User: The target is a type II toxin-antitoxin system RelE/ParE family toxin from Bacillota.

Target sequence: MLFVIEYYTENGICPVFDFIKDQSPKEQAKILREIDLLEEFGLSLGLPHIKKIQGYEDLWELRIKHSSNNFRIFYFCYTGGRFVLLHGIRKTTGKTPSKDLKIADKRRIKYLERSD

Starting antibody Fv: VH: EVQLVESGGGLVQPGGSLRLSCAASGFTLSNRLMNWVRQAPGKGLEWVGEILSVGDSYTTHYAESVKGRFTISRDDSKNSLYLQMNSLKTEDTAVYYCARLASFGGVKLSTDTDYKPWGQGTTVTVSS VL: DIVMTQTPLSLSVTPGQPASISCKSSQSDDDDDDNDGMNWVLQKPGQSPQRLIYELSNRYSGVPDRFSGSGSGTDFTLKISRVEAEDVGVYYCMQLDIPTTFGQGTKLEIK

Predicted complex (target, then binder):
Amino acid sequence: MLFVIEYYTENGICPVFDFIKDQSPKEQAKILREIDLLEEFGLSLGLPHIKKIQGYEDLWELRIKHSSNNFRIFYFCYTGGRFVLLHGIRKTTGKTPSKDLKIADKRRIKYLERSD
Amino acid sequence: EVQLVESGGGLVQPGGSLRLSCAASGFTLSNRLMNWVRQAPGKGLEWVGEILSVGDSYTTHYAESVKGRFTISRDDSKNSLYLQMNSLKTEDTAVYYCARLASFGGVKLSTDTDYKPWGQGTTVTVSS
Amino acid sequence: DIVMTQTPLSLSVTPGQPASISCKSSQSDDDDDDNDGMNWVLQKPGQSPQRLIYELSNRYSGVPDRFSGSGSGTDFTLKISRVEAEDVGVYYCMQLDIPTTFGQGTKLEIK
Repeated sequence: MLFVIEYYTENGICPVFDFIKDQSPKEQAKILREIDLLEEFGLSLGLPHIKKIQGYEDLWELRIKHSSNNFRIFYFCYTGGRFVLLHGIRKTTGKTPSKDLKIADKRRIKYLERSD
Repeated sequence: EVQLVESGGGLVQPGGSLRLSCAASGFTLSNRLMNWVRQAPGKGLEWVGEILSVGDSYTTHYAESVKGRFTISRDDSKNSLYLQMNSLKTEDTAVYYCARLASFGGVKLSTDTDYKPWGQGTTVTVSS
Repeated sequence: DIVMTQTPLSLSVTPGQPASISCKSSQSDDDDDDNDGMNWVLQKPGQSPQRLIYELSNRYSGVPDRFSGSGSGTDFTLKISRVEAEDVGVYYCMQLDIPTTFGQGTKLEIK
């Protein structure tokens, strides 16, 4: 059974697509393969692939590693087995900047407000 | 049910061309990484190439053995993947599969299911 | 290009006995915290290939727990704790990269 992957879009702009396109071809391939795993397994992927973000309601990260580079795609679980991909970052430190988490959470809230 | 069905194989002379098709059902091909893999008679598996799609754009990558001769494309309206093969050589003789290599769960080894991460393949024979 | 070398290329096993298949890559991708993308695929006689193991040690749904994957650096192993008749076929290691590469295959037979 496949879950549904939705890329958050606002005003014709898809931030996660733009993020993926900025990476090298090998990095793009790795990111897309990890999204495919999320589509297939959902939250049963577990660590090290996904992690629930502490301090936020229903915010998760998909963790992608390629060589020495680390990527995160923040998402949340919507009804009907739908994962909405909100924001992507290339992680340069051990801790995710609070700015990026706030961006993801703001997009989650916007999505919920317009998805009555 | 998730399925991949290849078609378009046949007999062709060296230097000729063929276009293979892969029809997907049960999922859409957009925003995916899809692969072509081939298997020469009595030989192992060989990766041919991939198409990596993000939104409206895509990138393709090819094995050195086929680079410049083969082209992968996609038609979203038909949910289909294509492999255009030009300047064919006898070494290109193989069964050709389209596949999602990383994304679909397996099934029990002893049970029949509709799940197939690989198509059934289509045979290309290049000989004079 | 990365070359994947499997040993043995052929394996005859008495039912109920263990089997072990080695796969060596020509290039290391070993960071200490790296979950390598080594994958294992089985092609049963007369069938299309099917997936067994993804990302080193994770079994796909429906794959029996007698199959296990392990490894680090350039050396990877698929083990079958007790071989059954249904396990016959050709096993390939596969590294998901650009290019994606396969080992040459290991044919498993029942003795």

Advisor: All structures and outcomes here are computed predictions, untested by experiment.

User: I number each chain sequentially, marking the antibody's heavy and light chains H: and L: and leaving target residues unprefixed. What happens with asparagine in place of H:Gly105, phenylalanine in place of H:Tyr115, glutamine in place of L:Asn35 and isoleucine in place of L:Leu96?

Advisor: H:Gly105 makes a backbone hydrogen bond to Glu40, and L:Leu96 makes one to Arg33 while resting against it. The other two lack steady contacts. Predicted affinity is lower, and the mutant has no reliable pose. Losing glycine's flexibility or branching the side chain near Arg33 may disturb those bonds, but the swaps cannot be separated.

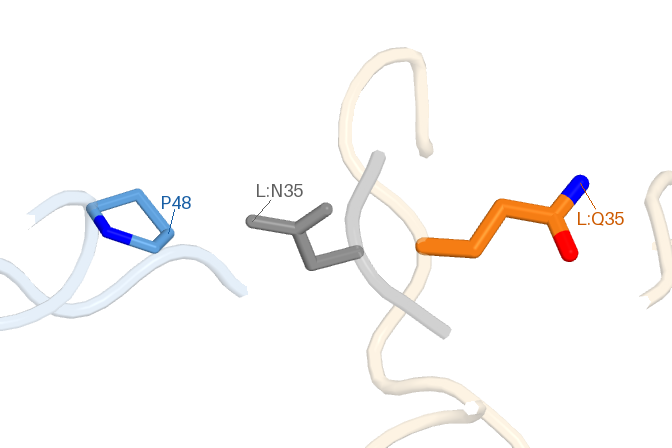
Glutamine in place of L:Asn35 is overlaid on the parent's pose near Pro48, with the old side chain gray, the new orange and the target blue. Dashes in these pictures mark polar contacts in a single prediction; some don't hold up in repeat predictions, and the text doesn't count them.

User: What about asparagine in place of H:Val54, arginine in place of L:Asp34, glutamate in place of L:Asp97 and valine in place of L:Ile98?

Advisor: H:Val54, in CDR-H2, nestles against Phe17, Ile20, Lys21 and Leu32. In CDR-L3, L:Asp97 pairs with Lys26 and L:Ile98 lies against Pro25 and Lys26. L:Asp34 has no lasting contact. Predicted affinity is much lower, and the placement is uncertain. A polar amide on that largely hydrophobic patch is one plausible cause.

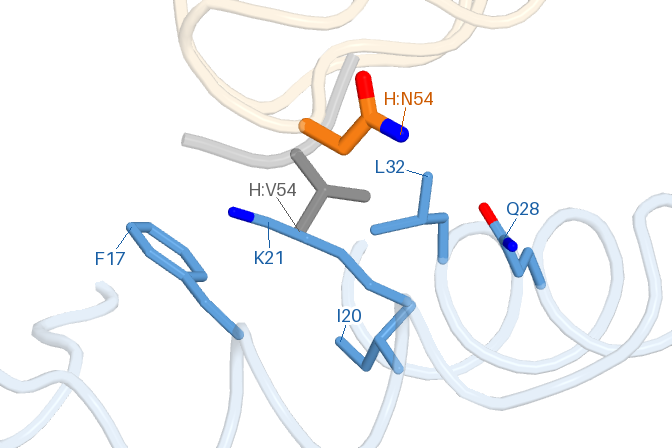
Asparagine in place of H:Val54 is overlaid near Phe17, Ile20 and Leu32.

User: And glutamine in place of H:Ser57, histidine in place of H:Gly105, and glutamate in place of both L:Ile98 and L:Thr100?

Advisor: H:Ser57 grazes Lys21, H:Gly105 bonds to Glu40, L:Ile98 covers Pro25 and Lys26, and L:Thr100 has no regular partner. The combination is predicted to be severely damaging. No dependable pose emerges, so crowding at the glycine and lost hydrophobic contact with Pro25 are only guesses.

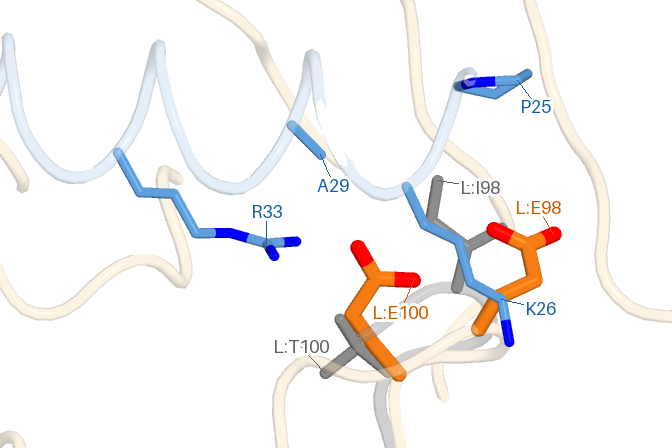
Glutamates in place of L:Ile98 and L:Thr100 are overlaid near Pro25, Lys26, Ala29 and Arg33.

User: How does aspartate in place of H:Lys108 fare alone?

Advisor: This CDR-H3 lysine has no persistent target contact. Predicted affinity is far lower, with no settled pose. Contacts do not explain this, though reversing the charge might unsettle the loop in this particular parent sequence.

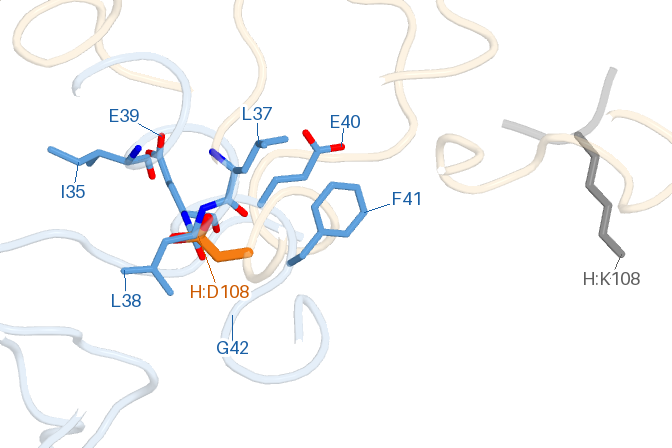
Aspartate in place of H:Lys108 is overlaid with Glu39, Glu40 and Phe41 in view.

User: What about lysine in place of H:Arg32, isoleucine in place of both H:Leu52 and H:Val54, and serine in place of H:Ala102?

Advisor: H:Arg32 forms salt bridges with Asp36 and Glu39. H:Leu52 meets Gln28, Ala29 and Leu32, H:Val54 occupies the Phe17 patch, and H:Ala102 touches Arg33. Predicted affinity is much higher, and this mutant becomes the parent sequence.

H:Ser102 keeps Arg33 and adds a hydrogen bond to Asp36. H:Ile54 holds Phe17, Ile20 and Lys21, trading Leu32 for Gln28, and L:Asp31 gains contact with Ser67. H:Lys32 and H:Ile52 only skim the target. The new hydroxyl and the larger hydrophobe at H:54 may outweigh the lost salt bridges, but no single swap can be credited.

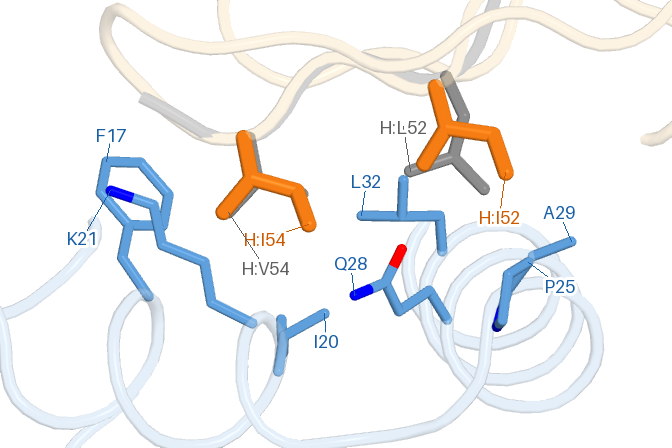
Isoleucines in place of H:Val54 and H:Leu52 appear with Phe17, Ile20, Gln28 and Leu32.

User: What follows from proline in place of L:Asp31, isoleucine in place of L:Asp36, phenylalanine in place of L:Tyr60 and leucine in place of L:Ile98?

Advisor: L:Asp31 touches Ser67, L:Asp36 forms a salt bridge with Lys30, L:Tyr60 leans on Glu40, and L:Ile98 on Pro25 and Lys26. The set is predicted to be tolerated, without gain, so the parent sequence stays. The first two contacts vanish and the third fades. L:Leu98 keeps its packing and adds a backbone hydrogen bond to Lys26, while L:Asp97 bonds to His66. Gains may offset losses.

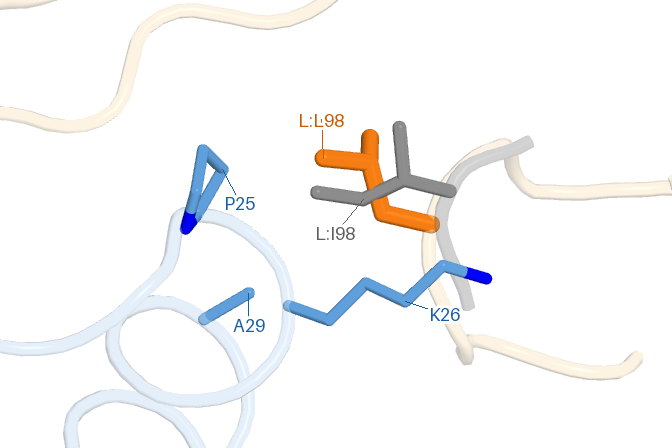
Leucine in place of L:Ile98 is shown with Pro25, Lys26 and Ala29.

User: And glycine in place of H:Ser103?

Advisor: This CDR-H3 serine rests on Asp36. Predicted affinity is essentially unchanged, and the swap is not kept. Glycine just brushes Asp36 and Glu40, while H:Val2 gains contact with Leu2 and H:Phe104 with Glu40. The serine side chain seems dispensable.

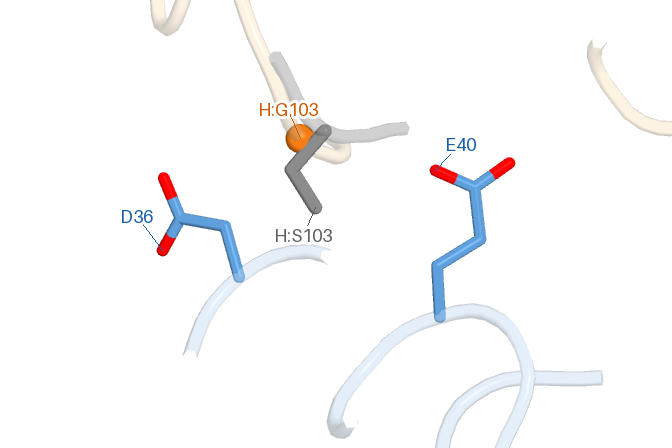
Glycine in place of H:Ser103 appears with Asp36 and Glu40.

User: What does glutamate in place of L:Gly37 do?

Advisor: This CDR-L1 glycine makes no stable target contact. The swap is predicted to be advantageous and joins the parent sequence. Glutamate lies along Lys30 and forms salt bridges with both Lys30 and Arg33, although L:Arg51 loses its bridge to Glu40. The benefit probably comes from one carboxylate reaching two positive side chains a helical turn apart.

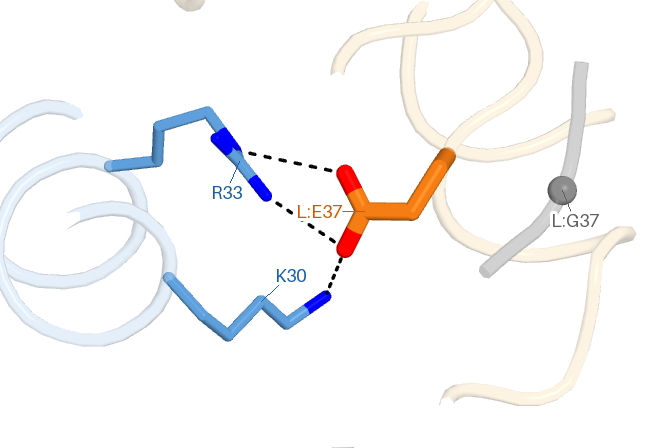
Glutamate in place of L:Gly37 is shown with Lys30 and Arg33.

User: How about leucine in place of H:Ile54, isoleucine in place of H:Arg100, arginine in place of H:Gly105 and valine in place of L:Ile98?

Advisor: H:Ile54 covers the Phe17 patch, H:Arg100 bridges Asp36 and Glu39, H:Gly105 bonds to Glu40, and L:Ile98 meets Pro25 and Lys26. Predicted affinity is sharply lower, and the antibody cannot be placed with confidence. Removing the two acids' positive partner is a reasonable suspect, as is replacing the glycine, but neither is isolated.

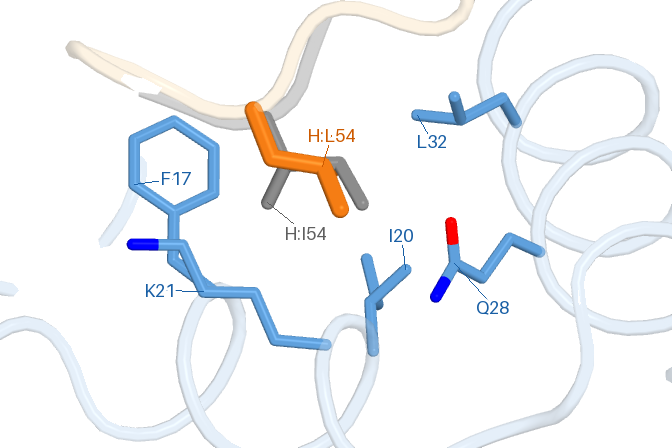
Leucine in place of H:Ile54 appears with Phe17, Ile20, Lys21 and Gln28.

User: And glycine in place of H:Phe104?

Advisor: This CDR-H3 residue presses against Leu2, Glu39 and Glu40. Removing its ring is predicted to be tolerated, with no advantage, so phenylalanine stays. Glycine makes a backbone hydrogen bond to Glu40, suggesting that the main chain can make up for the lost packing.

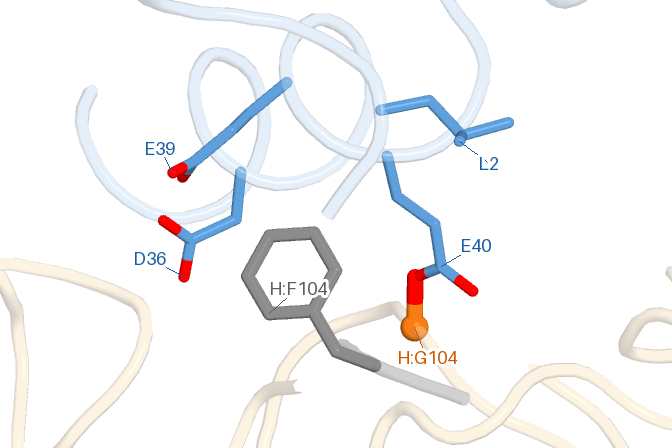
Glycine in place of H:Phe104 is drawn with Leu2, Glu39 and Glu40.

User: What about phenylalanine in place of L:Tyr60 by itself?

Advisor: This CDR-L2 tyrosine now only grazes Glu40 and Phe41. Predicted affinity holds level, and the parent sequence stands. Phenylalanine brushes Glu40, L:Asp32 reaches Ser67, and L:Arg51 regains its bridge to Glu40. The hydroxyl apparently contributes little.

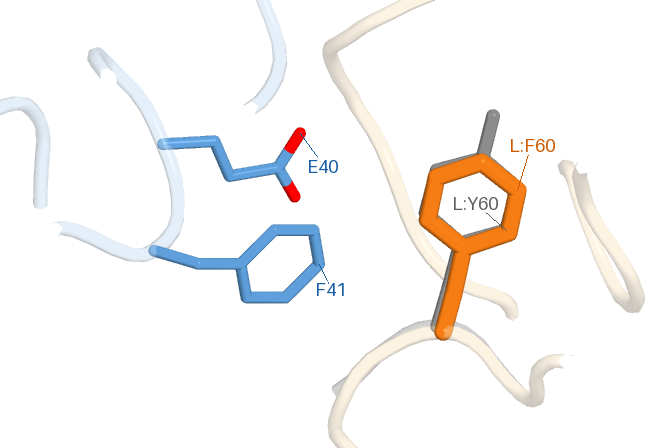
Phenylalanine in place of L:Tyr60 appears with Glu40 and Phe41.

User: What happens with proline in place of H:Ile54, phenylalanine in place of H:Tyr115, tyrosine in place of L:Asp31 and arginine in place of L:Ser61?

Advisor: H:Ile54 contacts Phe17, Ile20, Lys21 and Gln28, and L:Asp31 contacts Ser67. H:Tyr115 lightly touches Leu2, as L:Ser61 does Phe41. These swaps are predicted to be strongly damaging. Proline keeps only Ile20 and Lys21, and L:Tyr31 scarcely reaches Ser67, although H:Phe115 settles against Leu2 and L:Arg61 bonds to the Glu40 backbone. Uncovering Phe17 and constraining CDR-H2 may be responsible, but the other swaps could contribute.

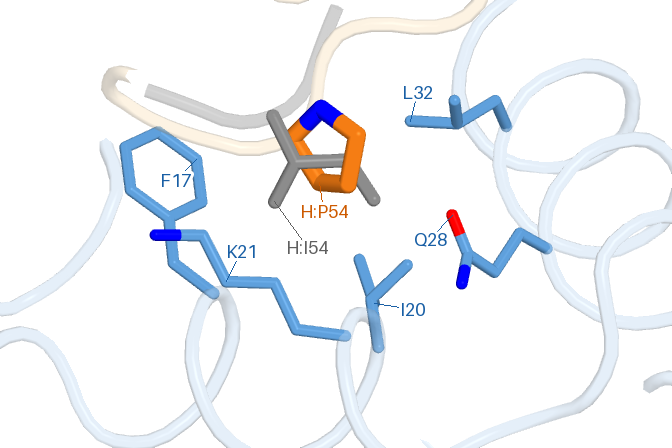
Proline in place of H:Ile54 is shown with Phe17, Ile20, Lys21 and Gln28.

User: How does aspartate in place of H:Lys108 fare in the current parent sequence?

Advisor: The lysine still lacks a steady target partner. Here predicted affinity is about the same, and lysine is retained. Aspartate makes no lasting contact either. Since the same swap is predicted to be very damaging in the starting antibody, the improved interface may be harder to unsettle, though contacts at this position cannot show why.

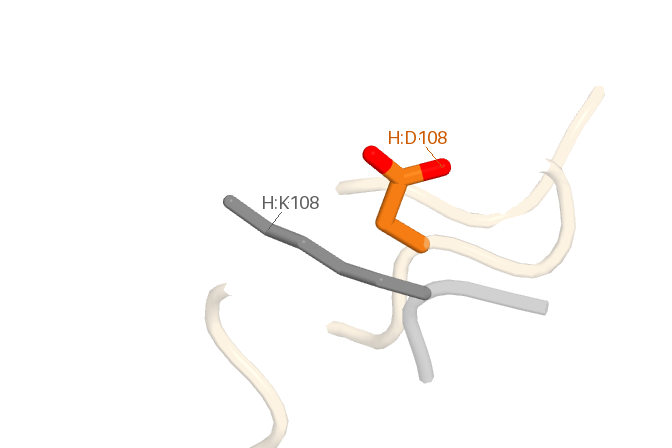
Aspartate in place of H:Lys108 is shown, with no target residue near enough to draw.

User: And glycine in place of H:Ser103, alanine in place of H:Phe104, lysine in place of H:Tyr115 and aspartate in place of L:Glu37?

Advisor: H:Ser103 touches Asp36; H:Phe104 meets Leu2, Glu39 and Glu40; H:Tyr115 grazes Leu2; and L:Glu37 bridges Lys30 and Arg33. The mutant is predicted to be tolerated but does not replace the parent sequence. L:Asp37 keeps both salt bridges, H:Ala104 makes a backbone hydrogen bond to Glu40, H:Gly103 skims the helix, and H:Lys115 loses contact. L:Arg51 and L:Tyr60 also engage Glu40. Charge seems to matter more than length at L:37.

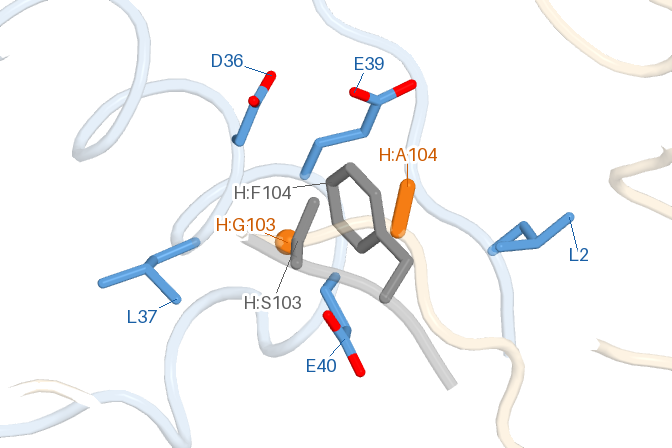
Alanine in place of H:Phe104 and glycine in place of H:Ser103 appear with Leu2, Asp36 and Glu40.

User: Which design is best overall, and what does this target want?

Advisor: The best carries H:Lys32, H:Ile52, H:Ile54, H:Ser102 and L:Glu37. Its predicted affinity is far higher than the starting antibody's, and its interface is modelled with confidence.

Best design: VH: EVQLVESGGGLVQPGGSLRLSCAASGFTLSNKLMNWVRQAPGKGLEWVGEIISIGDSYTTHYAESVKGRFTISRDDSKNSLYLQMNSLKTEDTAVYYCARLSSFGGVKLSTDTDYKPWGQGTTVTVSS VL: DIVMTQTPLSLSVTPGQPASISCKSSQSDDDDDDNDEMNWVLQKPGQSPQRLIYELSNRYSGVPDRFSGSGSGTDFTLKISRVEAEDVGVYYCMQLDIPTTFGQGTKLEIK

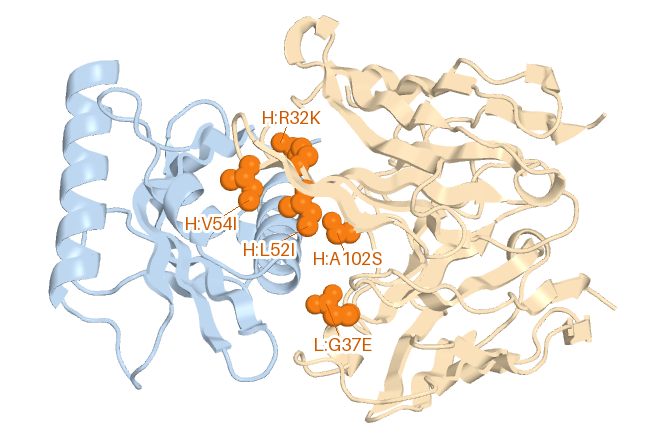
The whole complex shows the target in pale blue and the antibody in pale orange, with side chains changed from the start as orange spheres.

The predictions favor matching both charged stretches of one target helix. Acids at L:37, L:55 and L:97 meet the basic stretch of Lys26, Lys30 and Arg33, with the clearest evidence at L:37. The acidic stretch of Asp36, Glu39 and Glu40 is met by arginine at H:100, a small hydrogen bond donor at H:102 and the backbone of H:Gly105. Aliphatic side chains suit H:54, against Phe17 and Ile20, and L:98, against Pro25. H:103 and H:104 can shrink, and L:60 needs no hydroxyl.

The predictions disfavor mutants that put a polar residue or proline at H:54, remove H:Arg100, enlarge H:Gly105 or make L:98 acidic, though each warning rests on combined swaps.